The target is the histone acetyltransferase Rv0428c-like SH3 domain-containing protein from Actinomycetota, possibly just one domain of it: MALTEDSIGERVSIRYLLRGEGPTDPNVLMTDVLGHLQIWTETMAEVVKRDGEVIRIERAKIVAAKVIPPEPKRSRERA

The starting binder is a nanobody, numbered sequentially along its chain: QVQLQESGGGLVQAGGSLRLSCAASGRTSDIDAYGWFRQAPGKEREFVAAIFWANDNTNYADSVKGRFTISRDNAKNTVYLQMNSLKPEDTAVYYCAAYEWSPGGGDKYYWGQGTQVTVSS

All structures and effects on binding described here come from computational prediction, not from laboratory measurement.

Is the variant with F52I in CDR2 and Y109W in CDR3 predicted to bind better than the starting design? Yes, it is predicted to be far better. The starting design cannot be placed on the target with confidence, but now binder Ile52 rests against target Val63, and binder Trp109 against target Pro23 and Thr24. A branched aliphatic side chain suits valine, and a broad indole suits a proline ring, though neither replacement can be credited separately. Both carry forward, and this variant becomes the incumbent, the best design so far.

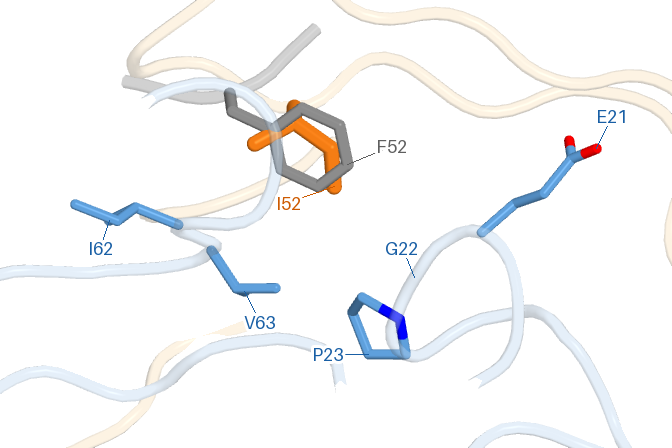
F52I near target Pro23, Ile62 and Val63, with the old side chain in gray, the new one in orange and target residues in blue. Each close-up shows one of several predicted models, with close polar atoms joined by dashes; some don't hold up in repeat predictions, and the text doesn't count them.

Would the variant with N59R in CDR2 and G104P in CDR3 be expected to bind less well than the incumbent? Yes, much weaker binding is predicted. Binder Asn59 lies against target Glu21, while binder Gly104 has no lasting contact. With both replaced, the model finds no reliable binding arrangement. Arginine may be too long or proline too rigid, but this pair cannot tell us which.

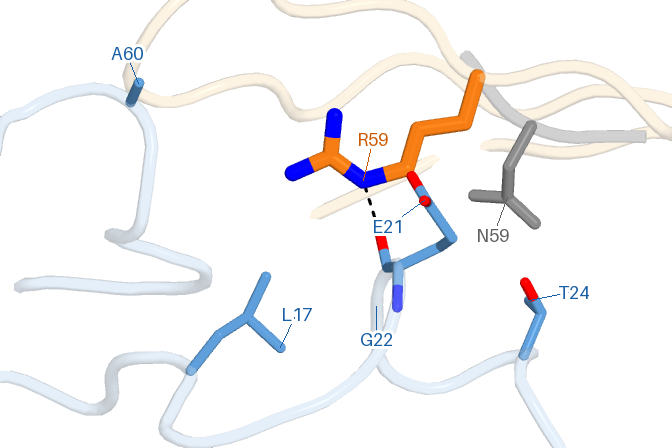
N59R near target Glu21, Gly22 and Thr24.

Up, down or flat: how does S29D in CDR1 affect predicted binding? Flat. Binder Ser29 only grazes target Met1, whereas Asp29 forms a backbone-to-backbone hydrogen bond with it. That bond makes no use of the new carboxylate, and a link to a chain terminus is probably worth little. The incumbent stays.

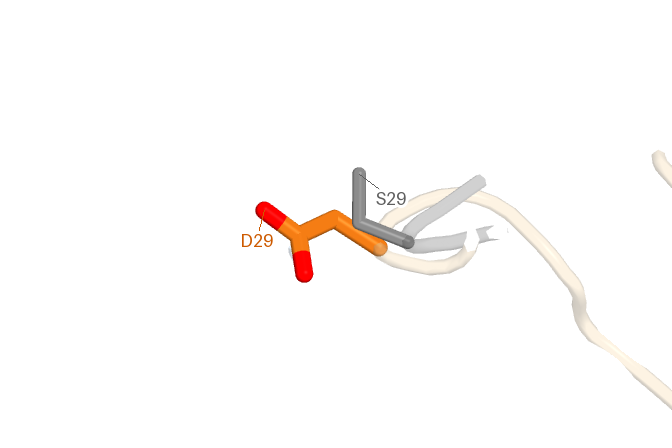
S29D, with no target residue close enough to be drawn.

Do P103G and G104F, both in CDR3, improve the modelled fit to the target? No, predicted binding worsens. Binder Pro103 nestles against target Ser13, Lys66 and Ile68, while Gly103 offers only a backbone hydrogen bond to Ser13. Binder Phe104, unlike the glycine it replaces, reaches target Ile68, and binder Gly105 gains a backbone hydrogen bond to target Arg15. These additions may not repay the loss of proline's packing and rigidity, although either replacement could be responsible.

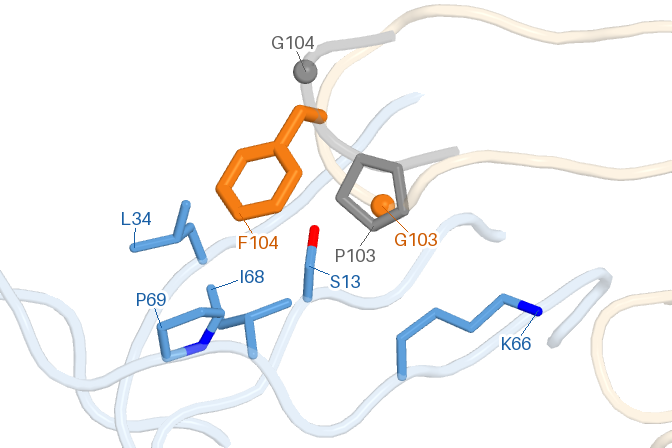
P103G and G104F near target Ser13, Lys66 and Ile68.

In short, what is the expected effect of N59R alone? It is expected to diminish binding. Binder Arg59 keeps asparagine's contact with target Glu21 and adds a salt bridge, so the contacts do not explain the decline. An exposed ion pair may return too little for immobilizing a long side chain. The setback is smaller than with G104P included, suggesting that the proline did harm of its own in that pair.

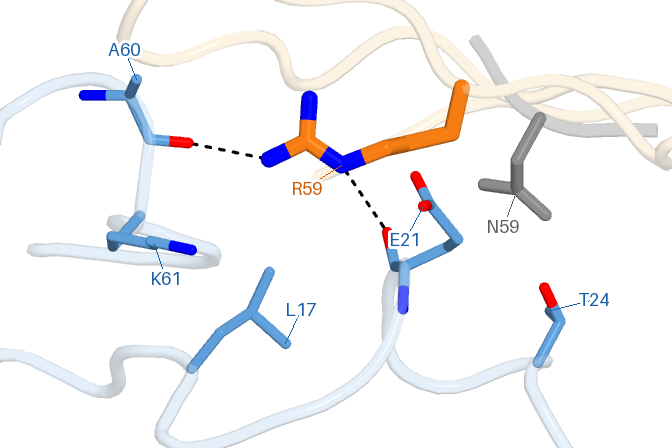
N59R near target Leu17, Glu21 and Thr24.

Is the D32N variant, altered in CDR1, predicted to be the better binder? No, it is predicted to be far worse. Binder Asp32 sits against target Ala64 and forms a salt bridge with target Lys66. With asparagine, the complex can no longer be modelled confidently. Since the two side chains are nearly the same size, the negative charge is probably what matters.

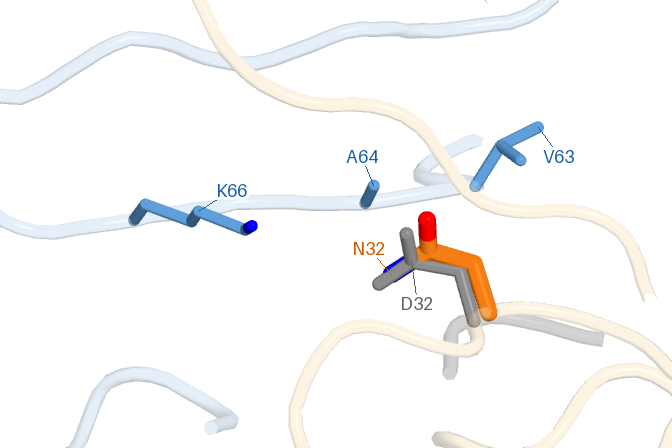
D32N near target Val63, Ala64 and Lys66.

Would the variant with A54I in CDR2 be expected to bind less well than the incumbent? No, far better binding is predicted. Binder Ala54 makes no consistent contact, but Ile54 reaches target Trp40, Ile62 and Ala65. The larger branched side chain appears to cover a hydrophobic patch that a methyl group leaves open. This variant becomes the incumbent, carrying Ile54 along with Ile52 and Trp109.

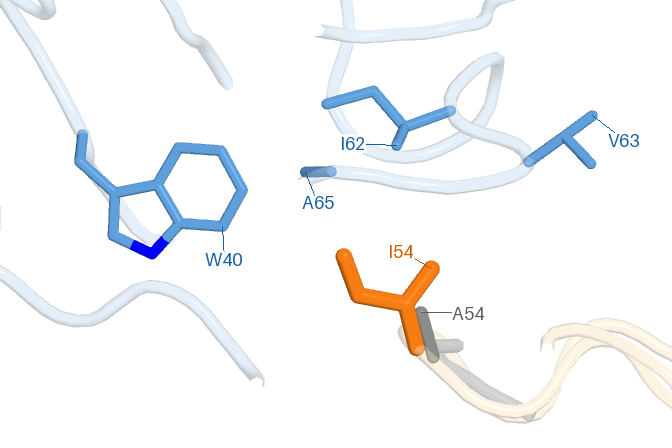
A54I near target Trp40, Ile62 and Ala65.

Up, down or flat: how does I54P affect predicted binding? Sharply down. Binder Pro54 still touches target Ile62 but gives up Trp40 and Ala65. Binder Asn55 loses its hydrogen bond to the target's Ile62 backbone, and new bonds from binder Asn55 to target Arg59 and from binder Asn59 to the target's Glu21 backbone do not compensate. Proline is probably too short for the patch and may also distort the loop.

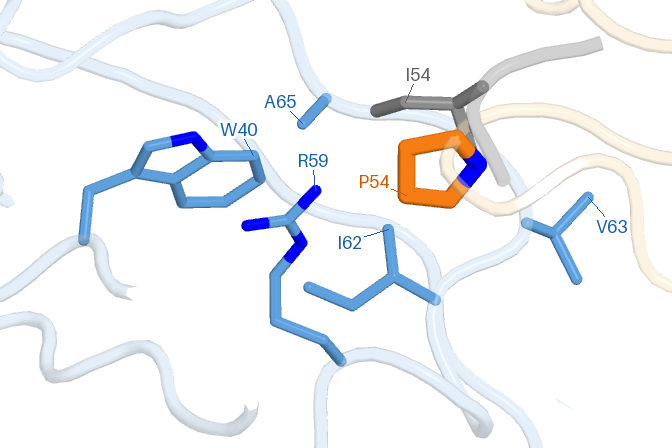
I54P near target Trp40, Ile62 and Ala65.

Does D32S improve the modelled fit to the target? No, predicted binding worsens greatly. Binder Ser32 touches target Val63 and Ala64 but cannot form aspartate's salt bridge with target Lys66. Binder Asp30 takes over that pairing, losing its backbone hydrogen bond to the lysine. Binder Ala33 gains contact with target Pro23, binder Trp101 trades target Ile14 for Ala65, and binder Ile54 leaves target Trp40. A charge supplied from a nearby position is apparently a poor substitute.

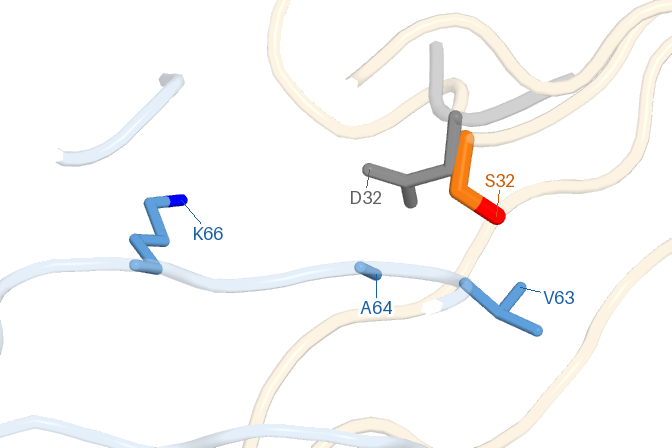
D32S near target Val63, Ala64 and Lys66.

Briefly, what is the expected effect of I54Q together with Y99I in CDR3? They are expected to diminish binding greatly, and no dependable model of the complex emerges. Glutamine puts a polar amide where binder Ile54 meets the target's hydrophobic patch. Binder Tyr99 hydrogen-bonds to target Arg15 and leans on target Pro23, and isoleucine has neither its hydroxyl nor its ring. Either replacement could account for the loss.

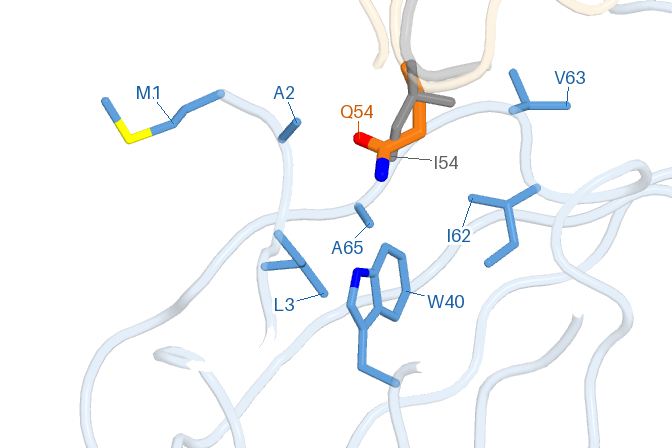
I54Q near target Trp40, Ile62 and Ala65.

Is the D32L variant predicted to be the better binder? No, it is predicted to be far worse. Binder Leu32 touches target Arg15, Pro23, Val63 and Ala64, spreading wider than aspartate but losing the salt bridge. Binder Asp30 again swaps its backbone bond to target Lys66 for an ion pair. Binder Ile54 loses target Trp40 while gaining Val63, binder Trp101 gains target Ala65, and binder Phe37 loses target Thr24. Asparagine, serine and leucine all fare badly here, which points to the missing charge.

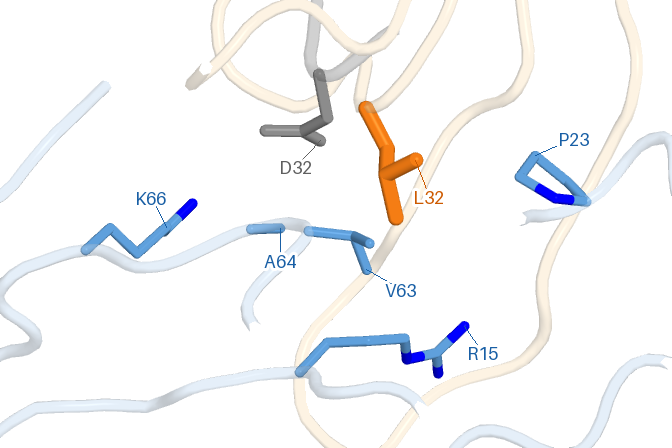
D32L near target Arg15, Pro23, Val63, Ala64 and Lys66.

Would the variant with N57I in CDR2 and S102L in CDR3 be expected to bind less well than the incumbent? Yes, weaker binding is predicted. Binder Asn57 hydrogen-bonds to the backbone of target Ala60, whereas isoleucine can only rest against that residue. Binder position 102 has no persistent contact as either serine or leucine, and binder Ser29 picks up a backbone bond to target Met1. The lost hydrogen bond is a plausible cause, but an exposed leucine could also contribute.

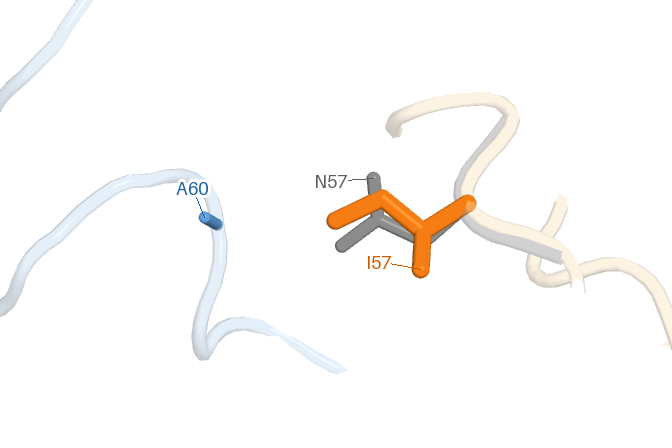
N57I near target Ala60.

Up, down or flat: how do I52V and, in CDR3, D107W affect predicted binding? Sharply down. Binder Val52 keeps isoleucine's contact with target Val63. Binder Asp107, however, forms a salt bridge with target Arg15, which Trp107 merely brushes. Losing that charge pair is the likelier explanation, though the shorter valine is not tested alone.

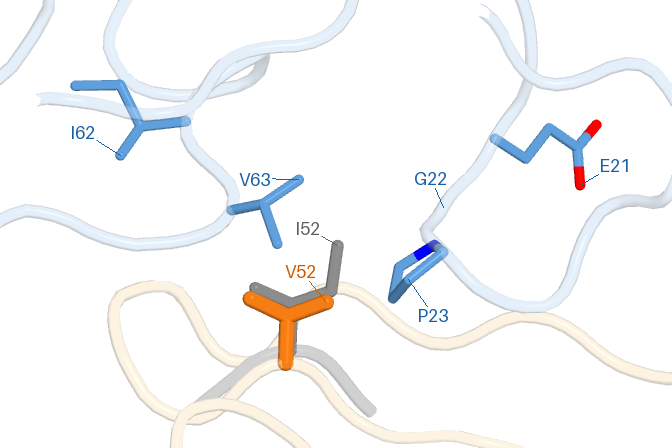
I52V near target Pro23, Ile62 and Val63.

Do S102L and P103G improve the modelled fit to the target? No, predicted binding worsens greatly. Binder Leu102 adds only a glancing contact with target Lys66. Binder Gly103 scarcely reaches target Ser13 and Lys66 and misses Ile68, all of which proline packs against. Binder Asp30 also loses its backbone bond to target Lys66, and binder Ile54 loses target Trp40. Both variants containing P103G decline, suggesting that proline supports this loop, but each includes another replacement.

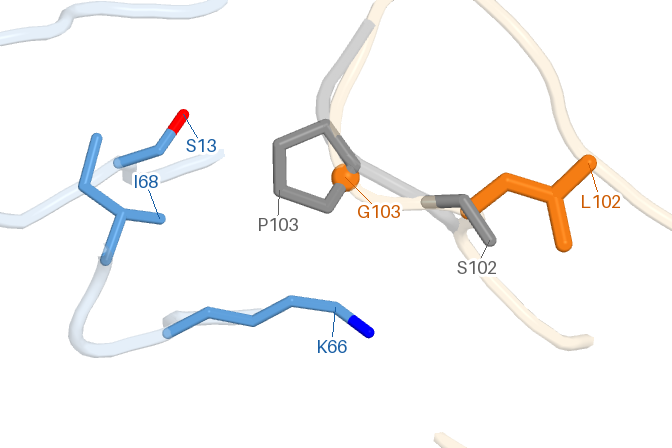
P103G and S102L near target Ser13, Lys66 and Ile68.

What is the expected effect of S29N? It is expected to have essentially none. Binder Asn29, like serine, only skims target Met1. Together with the aspartate result, this suggests a peripheral position that tolerates small polar side chains. The incumbent keeps Ser29.

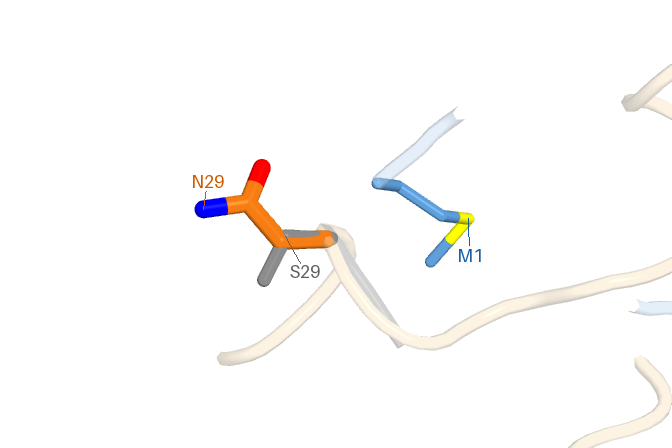
S29N near target Met1.

Is the N59I variant predicted to be the better binder? No, it is predicted to be worse. Binder Ile59 lies against target Glu21 as asparagine does, but binder Ala50 loses contact with target Thr24. A hydrophobic side chain is a poor neighbor for a carboxylate, yet arginine also falls short, so this position may prefer something compact, polar and uncharged.

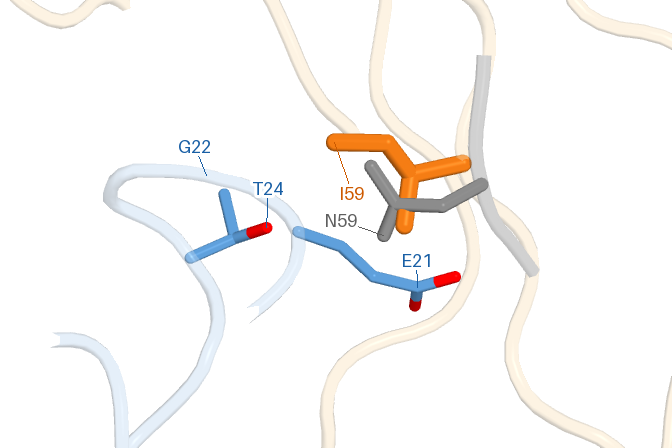
N59I near target Glu21, Gly22 and Thr24.

Would the variant with W101F in CDR3 be expected to bind less well than the incumbent? Yes, weaker binding is predicted. Binder Trp101 spans the target's Ser13, Ile14, Arg15, Asp32 and Ala64, and makes a backbone hydrogen bond to target Lys66. Phenylalanine preserves all of this except the Ile14 contact, while binder Asn55 gains a hydrogen bond to the target's Ala60 backbone. The smaller ring probably covers this strand surface less completely.

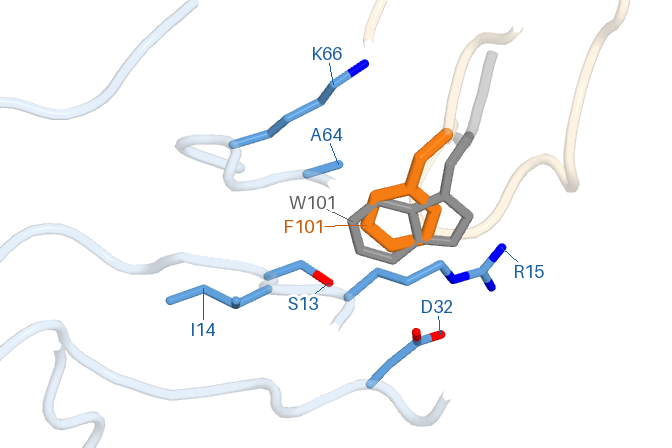
W101F near target Ser13, Ile14, Arg15, Asp32, Ala64 and Lys66.

Up, down or flat: how does I54W affect predicted binding? Sharply down. Binder Trp54 touches target Ala2, Arg59 and Ile62 and hydrogen-bonds to the backbone of target Ile62 and Val63, but abandons Trp40 and Ala65. Binder Asn59 gains a bond to the target's Glu21 backbone, while binder Asn55 loses its bonds to the backbone of target Arg59 and Ile62, and binder Asp30 its bond to target Lys66. The indole seems too bulky to sit where isoleucine does, and may displace its neighbors.

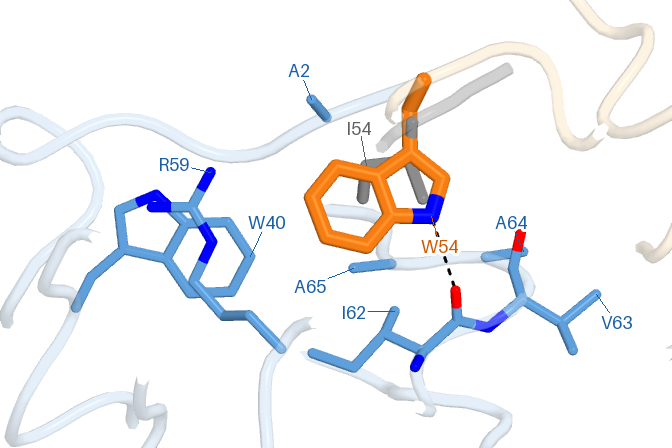
I54W near target Ala2, Trp40, Arg59, Ile62, Val63 and Ala65.

The best design overall carries F52I, A54I and Y109W. It is predicted to bind far better than the starting design, with moderate confidence in the modelled interface.

Its sequence is: QVQLQESGGGLVQAGGSLRLSCAASGRTSDIDAYGWFRQAPGKEREFVAAIIWINDNTNYADSVKGRFTISRDNAKNTVYLQMNSLKPEDTAVYYCAAYEWSPGGGDKWYWGQGTQVTVSS

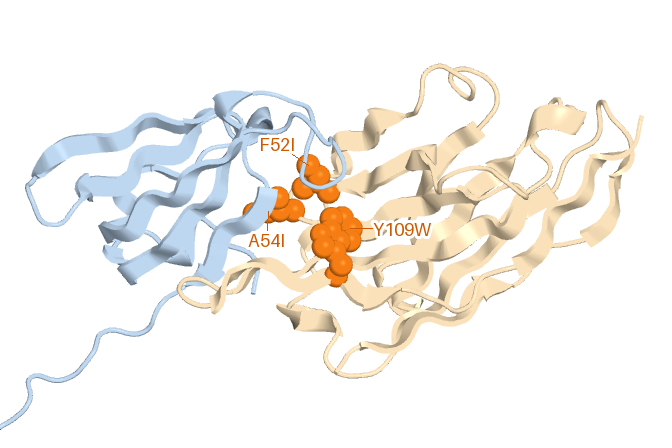
The final complex, with the target in pale blue, the binder in pale orange and side chains that differ from the start as orange spheres.

What, then, does this target want from a binder? The predictions favor a medium-sized, branched hydrophobic side chain at binder position 54, against target Trp40, Ile62 and Ala65, and a full-sized indole at 101, across the target's strands. They favor aspartate at binder position 32 for target Lys66, and probably at 107 for target Arg15. Binder Ile52 on target Val63 and binder Trp109 on target Pro23 and Thr24 are supported as a pair. On less direct evidence, they favor keeping binder Tyr99 and Pro103, along with Asn55 and Asn57, whose amides can bond to the target's backbone. Binder position 59 does best with asparagine, while 29 tolerates the small polar residues tried.

The predictions disfavor removing the charge at binder position 32, placing a much shorter or bulkier side chain at 54, and shrinking the ring at 101. Nor do they reward new contacts for their own sake: an added salt bridge or wider packing can accompany weaker predicted binding, especially when established contacts are lost.